The starting design is an 87-residue minibinder that lays its first strand along a strand of bacterial alanine dehydrogenase and rests its first helix on the adjoining surface.

Target: MKIGVPKEIKDKENRVALTPAGARALVEAGHEVLVQGGAGLGSGFLDTEYLAAGARSVGVEEAWDAELVLKVKNPSNRNMAI

Starting design: EKRLTRVRISFSTPPSDEIRVKLIDEIDRLFPKFRTTNVSKSTAKKYFKKLANAVFSGEDLDFLDDFDDDFDFDDDFDDFDVEVEFL

Binder V7, I9 and F11 form backbone hydrogen bonds along the target from E67 to K73. From the helix, I24 reaches a largely hydrophobic patch formed by target I3, L26, H31, L68 and L70, while a later binder loop meets target K73.

All structures and binding effects here come from computation, not experiment. Each mutant is compared with the reference, the best design so far.

## Mutant 1: D28W

D28W is predicted to be deleterious. Binder D28, in the helix, lies against target M1 and H31, and tryptophan finds no additional partner. Neighbouring binder I27 loses touch with M1, so the indole may crowd this spot.

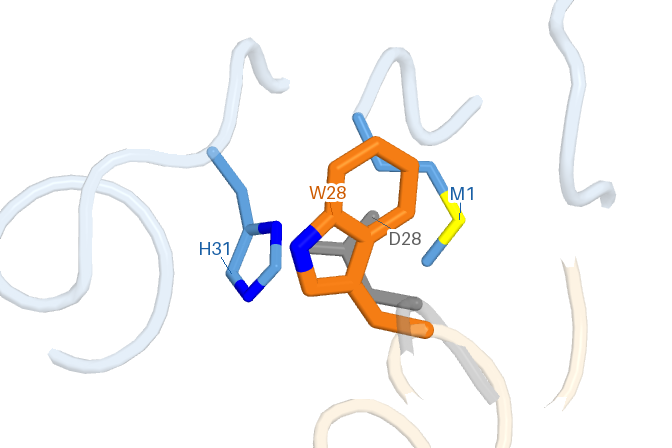
D28W beside target M1 and H31, with the old side chain gray, the new one orange and target residues blue. The close-ups each come from a single predicted structure, whose polar contacts are dashed; the description keeps to bonds found in a majority of the models.

## Mutant 2: D28Y

With D28Y, predicted binding is reduced. Tyrosine also meets target M1 and H31, and binder F77 loses its backbone hydrogen bond to target K73. Taken together, the two aromatics suggest that this site prefers less bulk, or the negative charge.

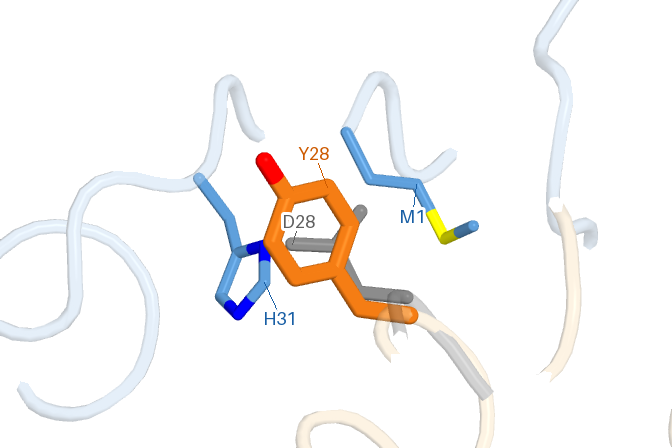
D28Y with target M1 and H31.

## Mutant 3: R6L

R6L is expected to be a weaker binder. The arginine, on the first strand, forms a salt bridge with target D65. Leucine trades that for a nonpolar contact with target V69, apparently a poor exchange beside an acidic loop.

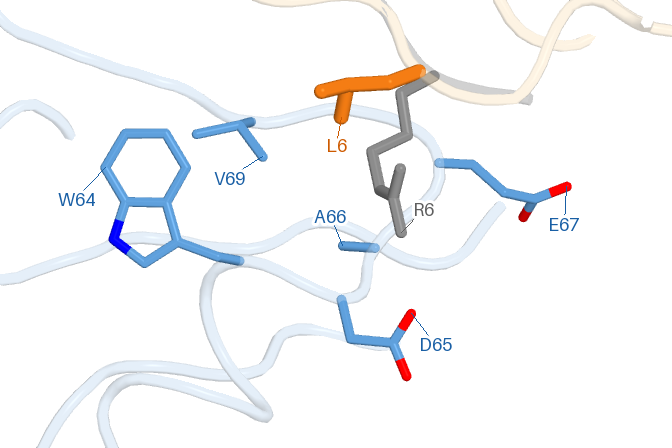
R6L with target W64, D65, A66, E67 and V69.

## Mutant 4: R8I

R8I is predicted to be beneficial and becomes the reference. Isoleucine keeps this strand position's contacts with target W64 and V69 and adds K71, while binder R6 gains a hydrogen bond to the backbone of target A66. A β-branched residue suits a strand, and removing a positive charge near K71 may also help.

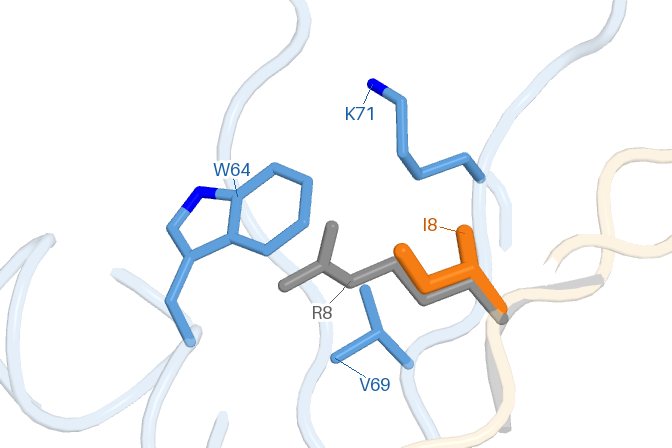
R8I with target W64, V69 and K71.

## Mutant 5: V7W

Predicted binding is sharply reduced by V7W. Both residues pair through the backbone with target E67 and V69 and touch L68, but binder R6 and F77 each lose a hydrogen bond. The indole is probably too large for its place in the paired strands, and new contacts from binder D78 and D81 to target K73 do not compensate.

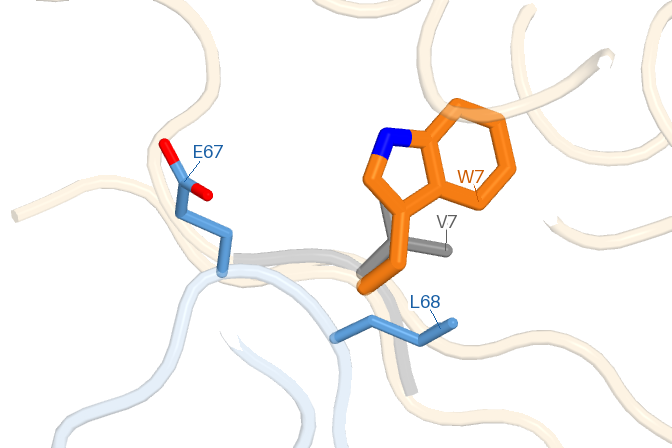
V7W with target E67 and L68.

## Mutant 6: S10A

S10A is predicted to be neutral. Alanine sits against target K71 and K73 just as serine does, so the hydroxyl at this strand position seems dispensable.

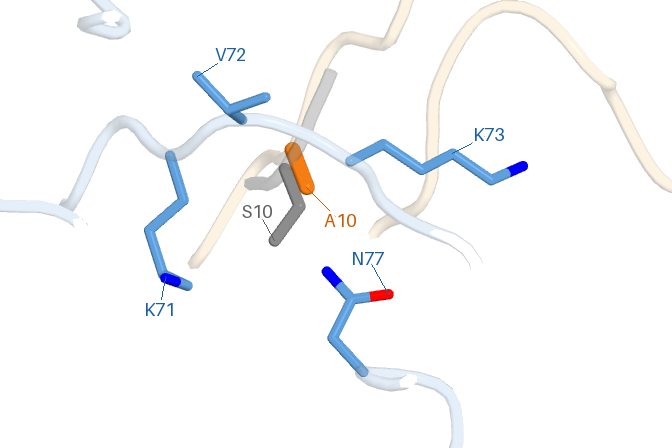
S10A with target K71, V72, K73 and N77.

## Mutant 7: D17E

D17E leaves predicted binding unchanged. Binder D17, in the helix, only grazes target A21, G22 and A25. The longer glutamate reaches A25 properly, but an alanine has little to offer a carboxylate.

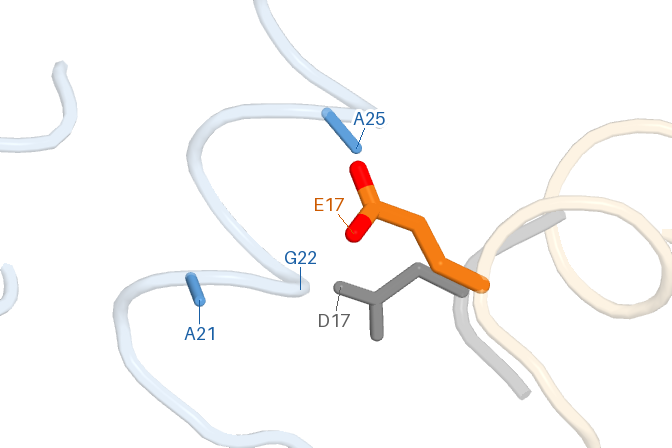
D17E with target A21, G22 and A25.

## Mutant 8: D17H

D17H is expected to bind about as well as the reference. Histidine leans on target A21 and G22. With neither added length nor loss of the charge mattering, this position looks peripheral.

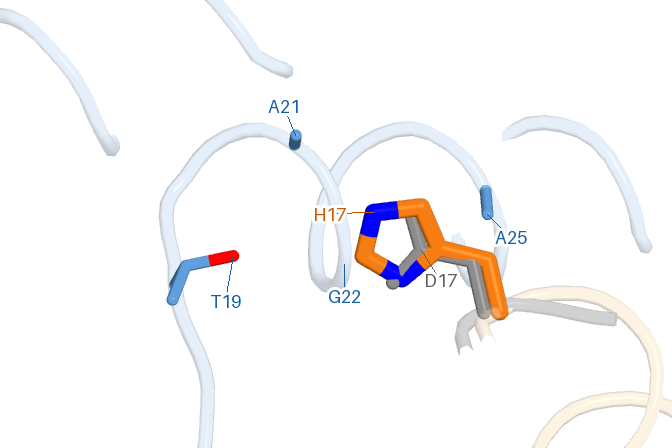
D17H with target T19, A21, G22 and A25.

## Mutant 9: D78E

For D78E, the predicted effect is neutral. In the reference, this binder loop residue only brushes target K73, whereas the glutamate version makes a backbone hydrogen bond to it. The starting aspartate made that bond too, so it hardly requires a longer side chain.

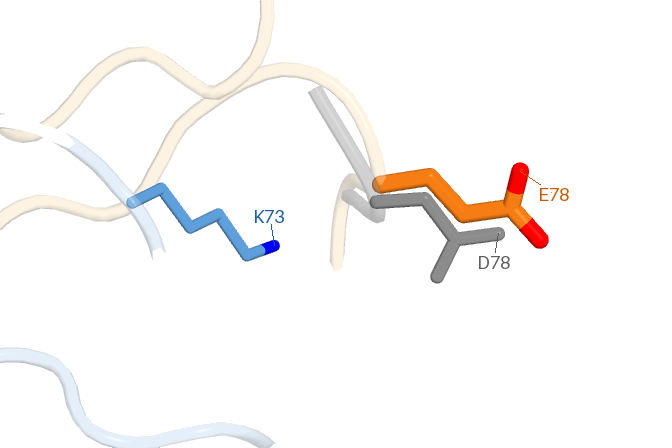
D78E with target K73.

## Mutant 10: F77I

Predicted binding is unchanged with F77I. This loop residue holds target K73 through a backbone hydrogen bond, which isoleucine preserves, and binder D78 regains its own. The aromatic ring appears unnecessary.

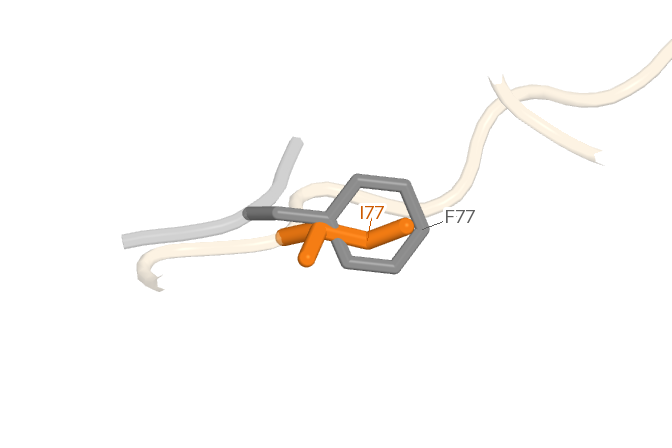
F77I, with no target residue close enough to be drawn.

## Mutant 11: I8A

I8A is predicted to be neutral. Alanine gives up isoleucine's contacts with target W64 and K71 and only just reaches V69. That this costs so little suggests the earlier gain came more from removing arginine than from adding hydrophobic contact.

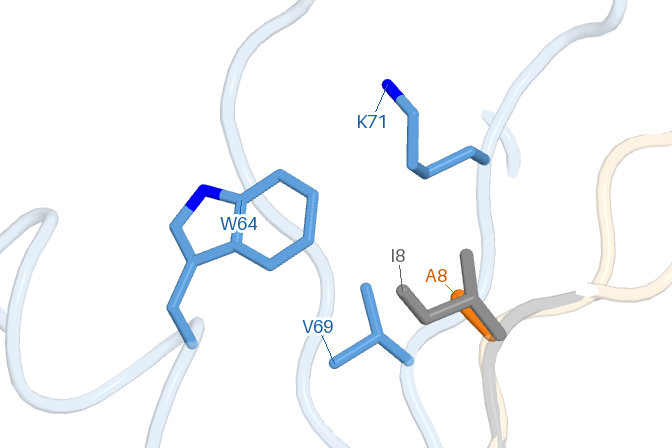
I8A with target W64, V69 and K71.

## Mutant 12: P32K

P32K is expected to be a stronger binder and is carried forward as the reference. Neither residue makes steady contact with the target. Elsewhere, binder D78 recovers its hydrogen bond to target K73 and binder D28 leaves target H31, which does little to explain the gain. Proline lacks the amide hydrogen used in helical bonding, so replacing it may steady the binder's helix.

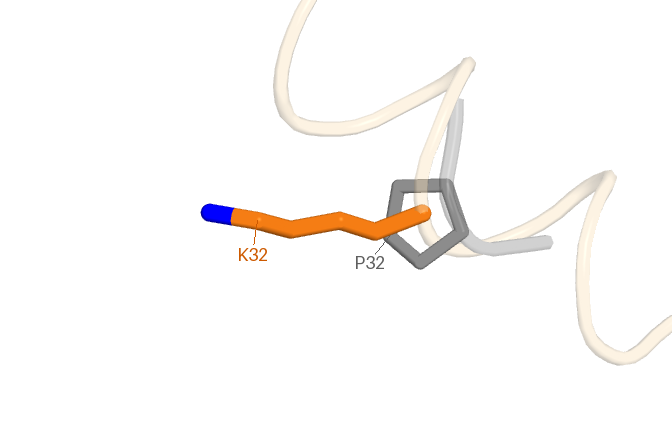
P32K, with no target residue near enough to be shown.

## Mutant 13: I24V

I24V leaves predicted binding essentially unchanged. Valine, one carbon smaller, no longer reaches target L70 but still meets I3, L26, H31 and L68. The patch seems to accept either branched side chain.

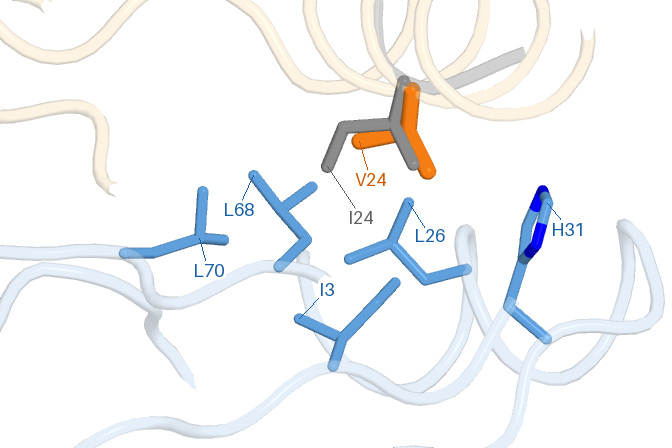
I24V with target I3, L26, H31, L68 and L70.

## Mutant 14: F11M+I24V

With F11M+I24V, predicted binding is improved, and the pair enters the reference. Methionine keeps the strand's backbone bonds to target K71 and K73, valine again loses target L70, and binder R20 gains contact with target L26. Since I24V alone is neutral, the gain points to F11M, either by itself or in combination with valine. A flexible side chain may let strand and helix settle more closely, though the contacts do not establish this.

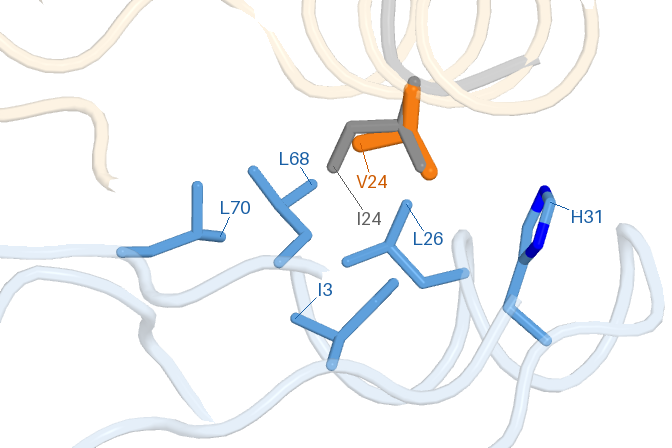
I24V, one change of the pair, with target I3, L26, H31, L68 and L70.

## Mutant 15: I8T

The change I8T is predicted to be neutral. In the current reference, isoleucine touches target W64 and V69, while threonine touches V69 and K71. Like alanine, it suggests that several uncharged side chains will serve here.

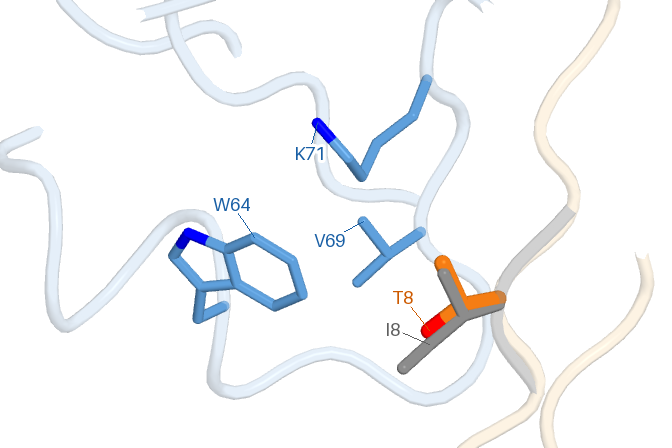
I8T with target W64, V69 and K71.

## Mutant 16: I8R+S12D

I8R+S12D is expected to be a much weaker binder. Arginine still meets target W64 and V69, and aspartate keeps the loop's backbone hydrogen bond to target R15. However, binder R20 loses target L26, and binder F77 loses its bond to target K73. Restoring arginine plausibly undoes the earlier gain, but S12D is not tested alone, so the cost cannot be apportioned.

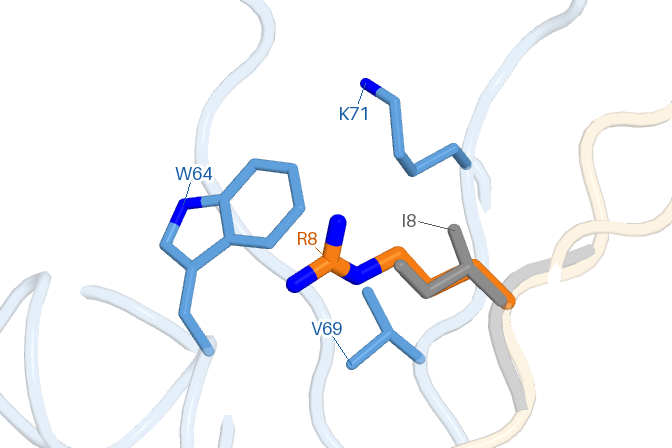
I8R, one change of the pair, with target W64, V69 and K71.

## Mutant 17: V7A+D28Q

V7A+D28Q is predicted to be strongly deleterious. Alanine preserves the strand pairing but no longer reaches target L68, while glutamine touches target M1 as aspartate does. Binder F77 again loses its bond to target K73. A gap beside L68 is one plausible cause and the missing charge at binder position 28 another, and this pair cannot separate them.

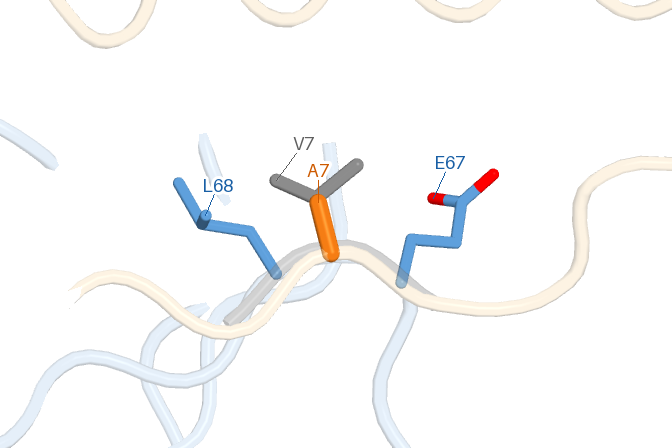
V7A, one change of the pair, with target E67 and L68.

## The final design

The best design is mutant 14, which carries R8I+F11M+I24V+P32K. It is expected to be a much stronger binder than the start, and its interface is predicted with confidence.

Final design: EKRLTRVIISMSTPPSDEIRVKLVDEIDRLFKKFRTTNVSKSTAKKYFKKLANAVFSGEDLDFLDDFDDDFDFDDDFDDFDVEVEFL

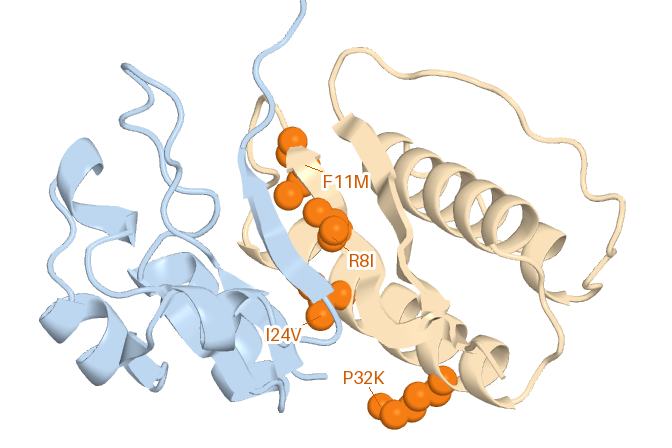
The final complex, with the target pale blue, the binder pale orange and side chains that differ from the start as orange spheres.

## What this target wants

The predictions favor a binder strand that pairs with target E67, V69, K71 and K73 through the backbones of positions 7, 9 and 11. Along it, they favor arginine at 6 for polar contacts with the target's W64–A66 stretch, valine at 7 against target L68, and an uncharged residue at 8. Methionine is preferred at 11, at least alongside V24.

In the binder's helix, they favor valine or isoleucine at 24 for the hydrophobic patch, aspartate at 28 beside target M1, and lysine over proline at 32. Binder positions 10, 17, 77 and 78 tolerate the substitutions tried, with the last two holding target K73 by backbone hydrogen bonds.

The predictions argue against leucine at 6, tryptophan at 7, arginine at 8 and large aromatics at 28, as well as the pairs I8R+S12D and V7A+D28Q.